# A nanobody against a Bacillota DUF3791 domain-containing protein

The target, a DUF3791 domain-containing protein from Bacillota: MNKKSEIVFMQVRLLRLASEEWHMPIQKVNILFDQYGILKFIEDCYDVFHMEGDYAVFDEIKTLLKNKGVDVSAEII

The starting nanobody, numbered sequentially rather than by an antibody scheme: EVQLVESGGGVVQPGGSLRLSCVASRIRFDIGFMAWYRQTPGNQRDWLATILSSGREYYADSVKGRFTVSRDNAKNTVYLQMNSLRPEDTALYYCRDPYLGYWGQGTLVTVSS

This is the structural model for those sequences.
């Protein structure tokens, strides 16, 4: 399995995890992740992130979004 | 816009120590999510260490036990403590904010007898 496929699988897993945790349609999660470069973030950090569990990676994503001033509850509408 | 400035490089004898600093300005980051890389001429940048927002640290095998990454959030600064330096550690050292993709200008470390 090539590294590009492994990265895409992690990106998809994190999209679905965020959709589930935030009760947000996955299409909205994808728009949010694209707006803030989250898929690129996962790709750039994959060498570290593949050693973490998905929830720990999600915690990093949440921290990053908070640091950018993103209020996920406002995005749920 | 984000600016990263590395410092602390210099010339040191084998077995010596240096502490590199990476100061982030024009960014509000309570982020400790920073990474250190190094580069020798003609080669790709090699990852060395990462400190996550949680404080968890990861190291490349080549530096594990000799290098320590740390953070001072009050100063928006990440450090790389380098001990037991070897001639093969000679390189240009960079910090990077993986989210924003920014690189600093680098600080040169030369280990020679």
């Amino acid at each position: 399995m090539n590294k590009k496929s492994e990265i895409v699988f992690m990106q998809v897993r994190l999209l679905r995890l965020a959709s589930e945790e935030w009760h947000m349609p996955i299409q909205k999660v994808n728009i949010l992740f694209d707006q803030y470069g989250i898929l690129k973030f996962i790709e750039d950090c994959y060498d570290v992130f593949h050693m973490e569990g998905d929830y720990a990676v999600f915690d990093e994503i949440k921290t990053l979004l908070k640091n950018k001033g993103v209020d996920v509850s406002a995005e749920i509408i | 816009e984000v600016q990263l400035v590395e410092s602390g490089g210099g010339v040191v004898q084998p077995g010596g120590s240096l502490r590199l600093s990476c100061v982030a300005s024009r960014i509000r980051f309570d982020i400790g999510f920073m990474a250190w890389y190094r580069q020798t001429p003609g080669n790709q940048r090699d990852w060395l260490a990462t400190i996550l927002s949680s404080g968890r640290e990861y190291y490349a095998d080549s530096v594990k036990g000799r290098f320590t990454v740390s953070r001072d959030n009050a100063k928006n600064t990440v450090y790389l403590q380098m001990n037991s330096l070897r001639p093969e550690d000679t390189a240009l050292y960079y910090c990077r904010d993986p989210y924003l993709g920014y690189w600093g200008q680098g600080t040169l470390v030369t280990v020679s007898s």

Every structure and binding effect described here was computed, not measured.

## CDR2 and CDR3 salt bridges

The first mutant, R56Y/R96P, replaced binder Arg56 and Arg96, which formed salt bridges with target Glu52 and Asp44, respectively. Under these edits, predicted affinity went down, and the starting design remained the running best. No reliable complex emerged. Lost charge pairing or proline's backbone constraint could have been responsible.

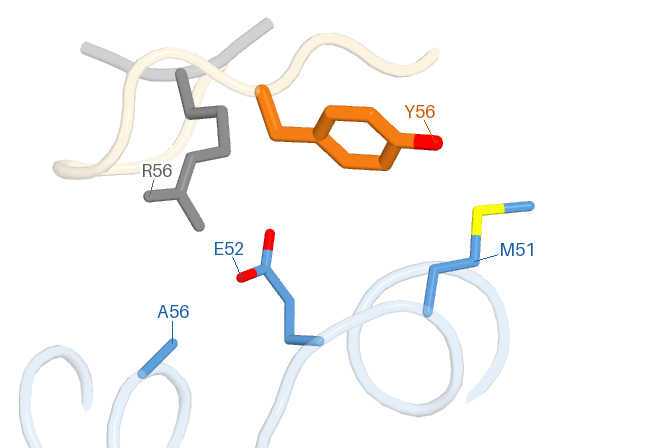
R56Y beside target Met51, Glu52 and Ala56, with the old side chain gray, the new one orange and target residues blue. Each close-up shows one of several predicted models, with close polar atoms joined by dashes; the description keeps to bonds found in a majority of the models.

## CDR1 and the hydrophobic patch

F33M changed a binder ring that lay against target Phe41, Cys45 and Phe49. With methionine present, the modelled hold tightened greatly, and this became the running best. Met33 touched target Cys45, Val48 and Phe49, while binder Phe29 gained a backbone hydrogen bond to target Asn67. A flexible side chain probably fitted this helical surface better than a rigid ring.

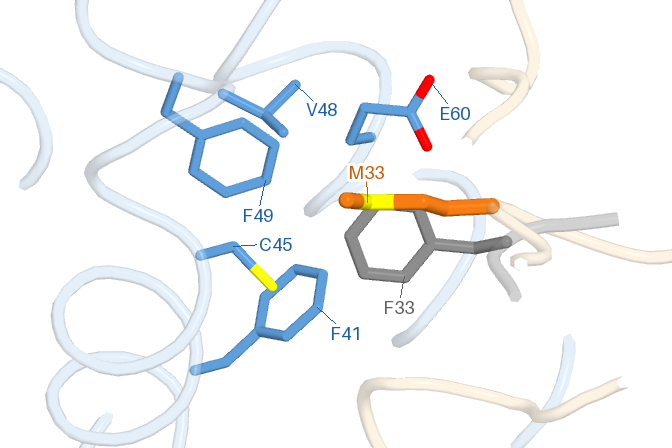
F33M among target Phe41, Cys45, Val48, Phe49 and Glu60.

I31L/M33D replaced that methionine along with binder Ile31, which only grazed target Thr63. The prediction was for much weaker binding, and the pair was dropped. The binder could not be placed with confidence. Burying a carboxylate against nonpolar residues was the likeliest cost, though neither edit was tested alone.

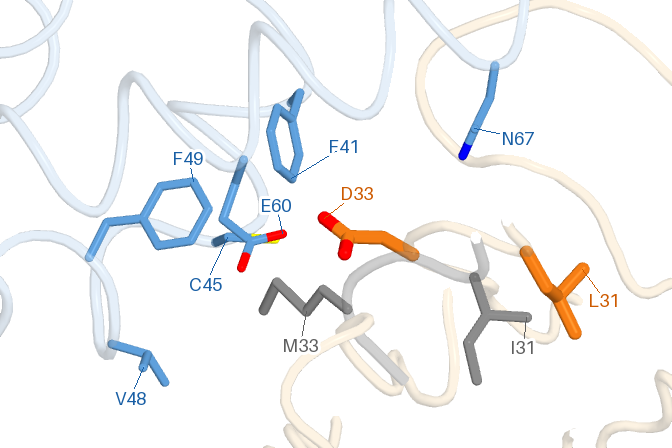
I31L/M33D with target Phe41, Cys45, Val48, Phe49, Glu60 and Asn67.

## CDR2 and its neighboring loops

In S53L/Y58H, binder Ser53 had hydrogen-bonded to target Glu60, while binder Tyr58 had touched target Val48 and Met51 and hydrogen-bonded to Glu52. The computed verdict was stabilizing, and both edits joined F33M in the running best. Leu53 kept the backbone bond to target Glu60 and leaned on Glu60, Thr63 and Leu64, while His58 preserved tyrosine's contacts. The added packing may have outweighed some lost CDR1 contacts.

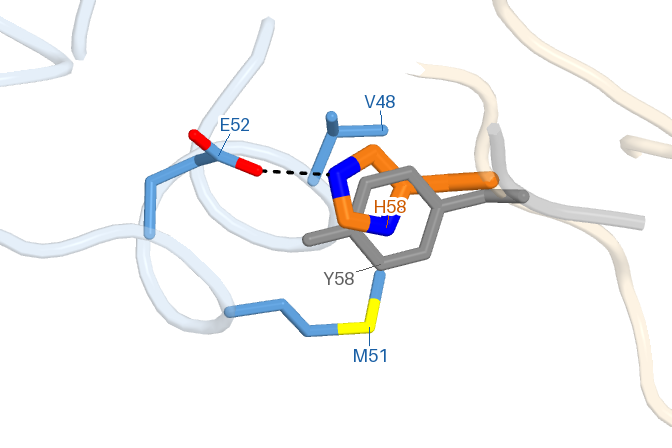
Y58H against target Val48, Met51 and Glu52.

R56F/Y99F altered binder Arg56, paired with target Glu52, and binder Tyr99, which sat among target Tyr36, Phe41, Leu64 and Lys68 and hydrogen-bonded to the Tyr36 backbone. Predicted affinity fell, so the running best stood. The phenylalanines retained much of the packing but neither polar interaction. Losing the salt bridge may have mattered, although the two effects could not be separated.

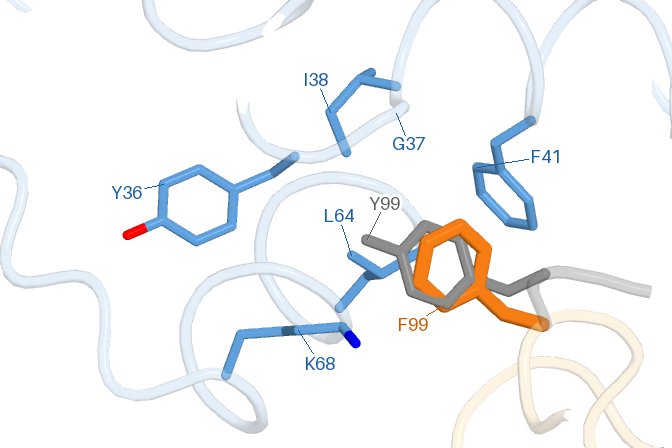
Y99F with target Tyr36, Gly37, Ile38, Phe41, Leu64 and Lys68.

F29Y/L52P changed binder Phe29, resting on target Asn67 and Lys68, and binder Leu52, resting on target Glu52 and Glu60. With both in place, the hold was predicted to tighten, and they were carried into the running best. Tyr29 kept only target Asn67, and Pro52 only target Glu52. However, binder Asp30 gained a salt bridge to target Lys66 and a backbone hydrogen bond to Asn67, and binder Met33 gained a backbone bond to target Glu60. The compact proline perhaps let CDR1 settle closer, but Tyr29 could also have contributed.

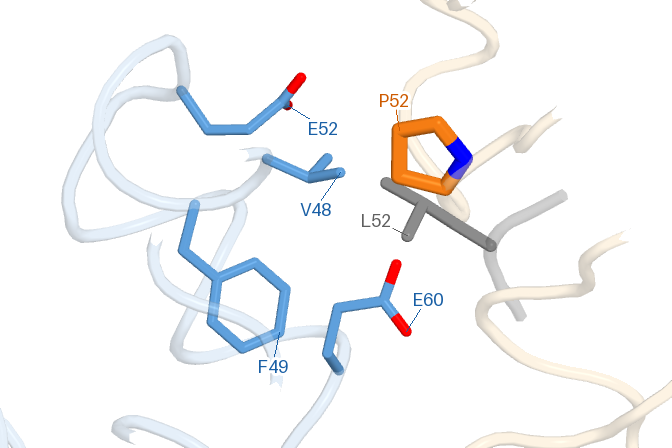
L52P near target Val48, Phe49, Glu52 and Glu60.

## CDR3 and CDR2 across the helical face

Y99F/L100R removed the hydroxyl of binder Tyr99, bonded to the target Tyr36 backbone, and replaced binder Leu100, which had no lasting target contact. On this prediction, binding became far weaker, and neither edit was kept. Phe99 still touched target Phe41, Leu64 and Lys68 without the hydrogen bond, and Arg100 found no steady partner. These small contact changes hardly explained so large a drop.

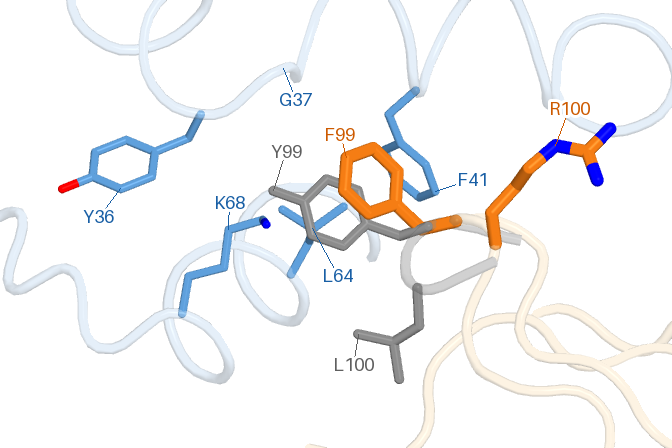
Y99F/L100R with target Tyr36, Gly37, Phe41, Leu64 and Lys68.

P52L/P98N exchanged binder Pro52 and Pro98, which touched target Glu52 and Cys45, respectively. This mutant was computed to destabilize binding and was set aside. Asn98 still met target Cys45 and Leu52 regained target Glu60, but binder Tyr29 and Asp30 lost their grip on target Lys66 and Asn67. That fitted the idea that Pro52 helped seat CDR1, without proving it.

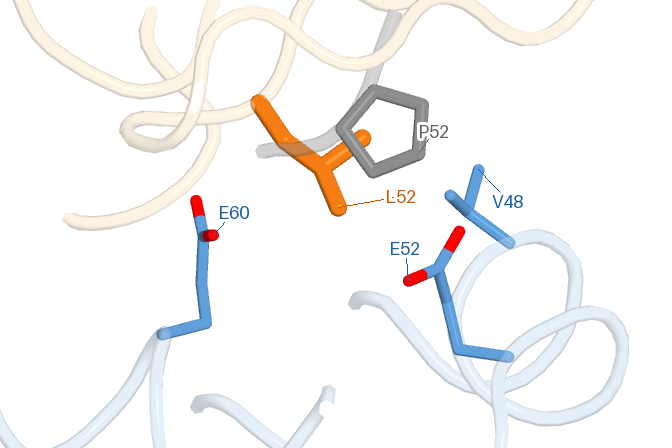
P52L beside target Val48, Glu52 and Glu60.

P52L/L53S restored two starting residues, where binder Pro52 had touched target Glu52 and binder Leu53 had lain along target Asp59 and Glu60. Expected affinity went down, leaving the running best unchanged. Ser53 hydrogen-bonded to target Glu60 and touched Thr63, and Leu52 again reached target Glu60. The binder lost its Asp30 salt bridge and Met33 backbone bond, again suggesting coupling between the loops.

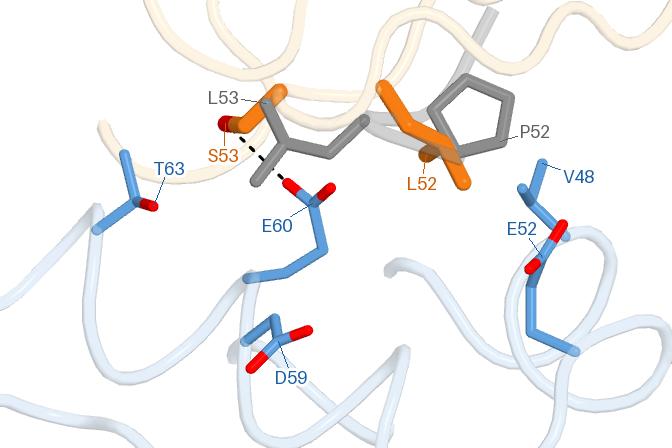
P52L/L53S with target Val48, Glu52, Asp59, Glu60 and Thr63.

L100R alone put a charge where binder Leu100 had made no persistent target contact. With arginine there, the modelled hold loosened sharply, and leucine stayed. No dependable pose was available to explain it, but the leucine may have supported the shape of CDR3. This edit could therefore have accounted for the drop with Y99F/L100R.

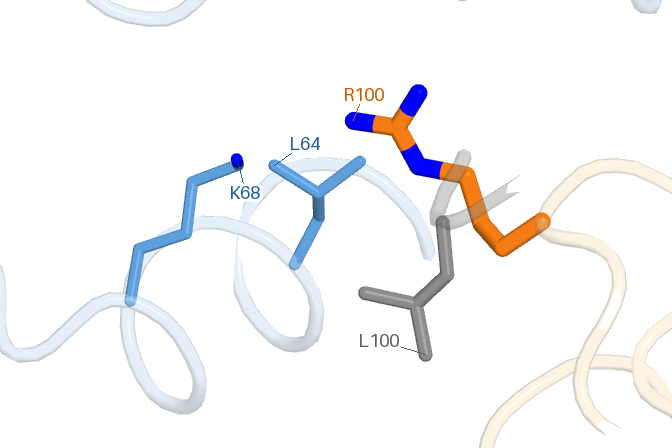
L100R near target Leu64 and Lys68.

L53S alone removed the binder side chain lying along target Asp59 and Glu60. Binding was predicted to be far weaker, and the running best kept Leu53. The complex had no trustworthy arrangement. Serine probably could not replace leucine's packing, and the milder loss with P52L/L53S suggested that this mattered more beside Pro52.

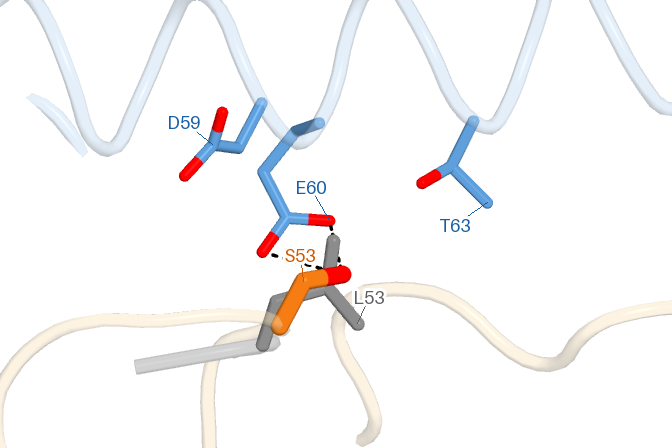
L53S beside target Asp59, Glu60 and Thr63.

S54P/P98M replaced binder Ser54, hydrogen-bonded to target Glu52, and binder Pro98, against target Cys45. The computed effect was destabilizing, and the pair was discarded. The binder shifted, with Pro54 meeting target Thr63 and Met98 reaching target Asp44 and Cys45. Binder Tyr29 and Asp30 lost their contacts, which probably cost more than the new packing returned.

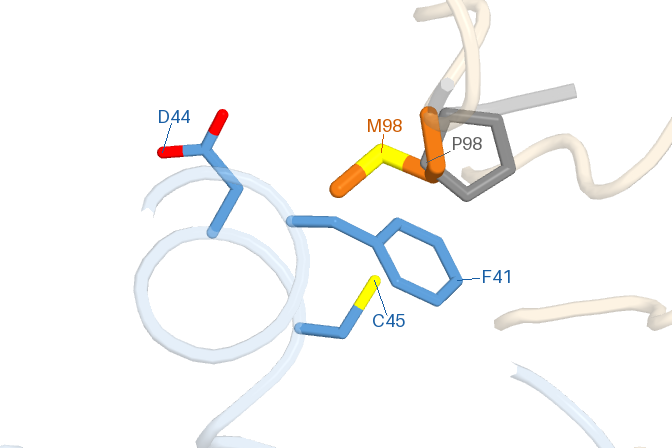
P98M with target Phe41, Asp44 and Cys45.

## Around target Asp59, Glu60 and Thr63

L53V/S54Y shortened binder Leu53, on target Asp59 and Glu60, and enlarged binder Ser54, bonded to target Glu52. Under this pair, predicted affinity fell steeply, and the running best stood. No convincing complex was obtained. Valine may have lacked the reach, or tyrosine may have crowded the loop.

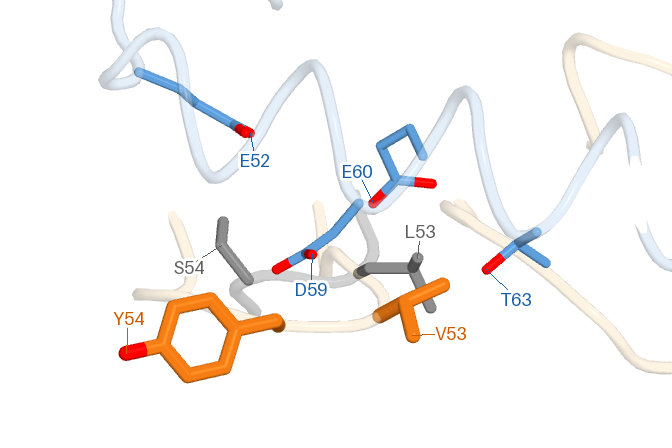
L53V/S54Y near target Glu52, Asp59, Glu60 and Thr63.

L53N/S54R swapped the same packing leucine and hydrogen-bonding serine for an amide and a positive charge. With these present, the expected hold loosened greatly, and both were dropped. Asn53 hydrogen-bonded to target Glu60 and Thr63, and Arg54 formed a salt bridge with target Asp59. Yet binder Arg56 and Tyr99 lost their bonds to the target backbone, and binder His58 left target Val48. The new polar pairs perhaps failed to repay those losses and the cost of shedding water.

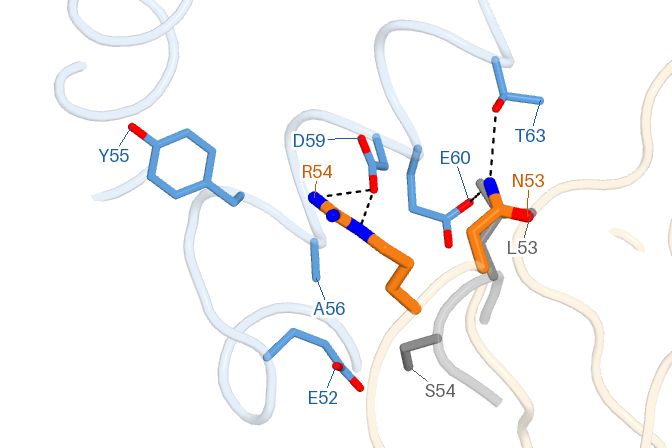
L53N/S54R with target Glu52, Tyr55, Ala56, Asp59, Glu60 and Thr63.

G32S added a side chain to binder Gly32, which only brushed target Glu60 and Thr63. The prediction made binding much weaker, so glycine was retained. The binder's placement became uncertain. There may have been no room for serine, or CDR1 may have needed a backbone conformation that favors glycine.

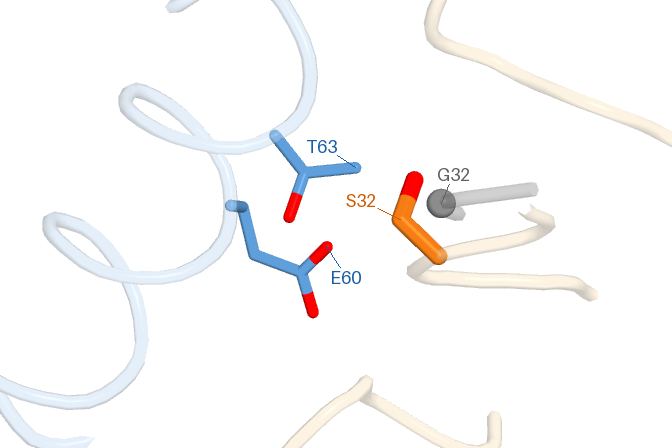
G32S beside target Glu60 and Thr63.

## CDR3 near target Tyr36

Y99N replaced the binder ring that contacted target Phe41, Leu64 and Lys68 and hydrogen-bonded to the Tyr36 backbone. The computed verdict was roughly neutral, and the running best kept tyrosine. Asn99 still touched target Phe41 and Leu64, while binder Arg56 regained its salt bridge with target Glu52. Either tyrosine's extra contacts were worth little, or that bridge compensated.

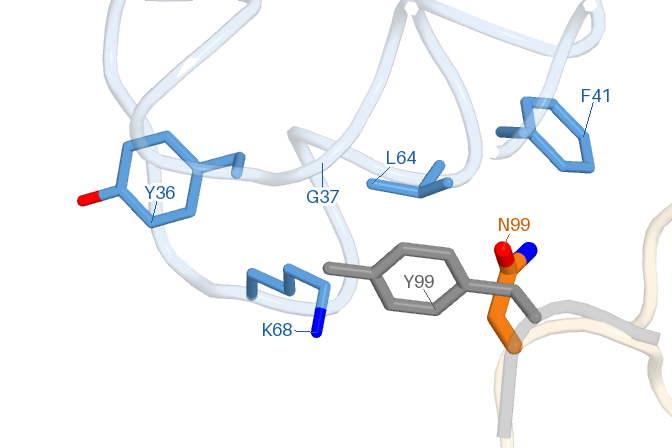
Y99N among target Tyr36, Gly37, Phe41, Leu64 and Lys68.

## The whole interface

The overall best design carried F29Y/F33M/L52P/S53L/Y58H. It was predicted to bind far better than the start, with a confidently modelled interface.

Its sequence: EVQLVESGGGVVQPGGSLRLSCVASRIRYDIGMMAWYRQTPGNQRDWLATIPLSGREHYADSVKGRFTVSRDNAKNTVYLQMNSLRPEDTALYYCRDPYLGYWGQGTLVTVSS

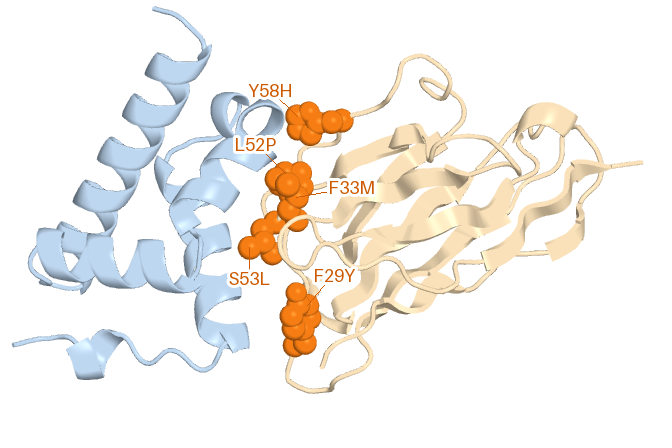
The final complex, with the target pale blue, the binder pale orange and side chains that differ from the start as orange spheres.

The predictions favored a flexible hydrophobic residue at binder position 33, with methionine against target Cys45, Val48 and Phe49. They also favored leucine at 53 along target Asp59 and Glu60, glycine over serine at 32, and leucine over arginine at 100. Single edits supported each of these preferences.

Binder Tyr29, Pro52 and His58 arrived in pairs of edits, so their individual worth was less certain. The favored arrangement held binder Tyr29 and Asp30 against target Lys66 and Asn67, and binder His58 on target Val48 and Met51. Binder Ser54 and Arg56 supplied hydrogen bonds to target Glu52 and the Met51 backbone, respectively. In CDR3, Pro98 covered target Cys45, and position 99 accepted tyrosine or asparagine against target Phe41 and Leu64.

The predictions argued against serine at binder position 53 and, on evidence from paired edits only, against charge at 33, bulk at 54 and replacing the arginines at 56 and 96. Even beside the target's acidic residues, they favored close packing and a well-seated CDR1 over extra polar bonds gained at the expense of existing contacts.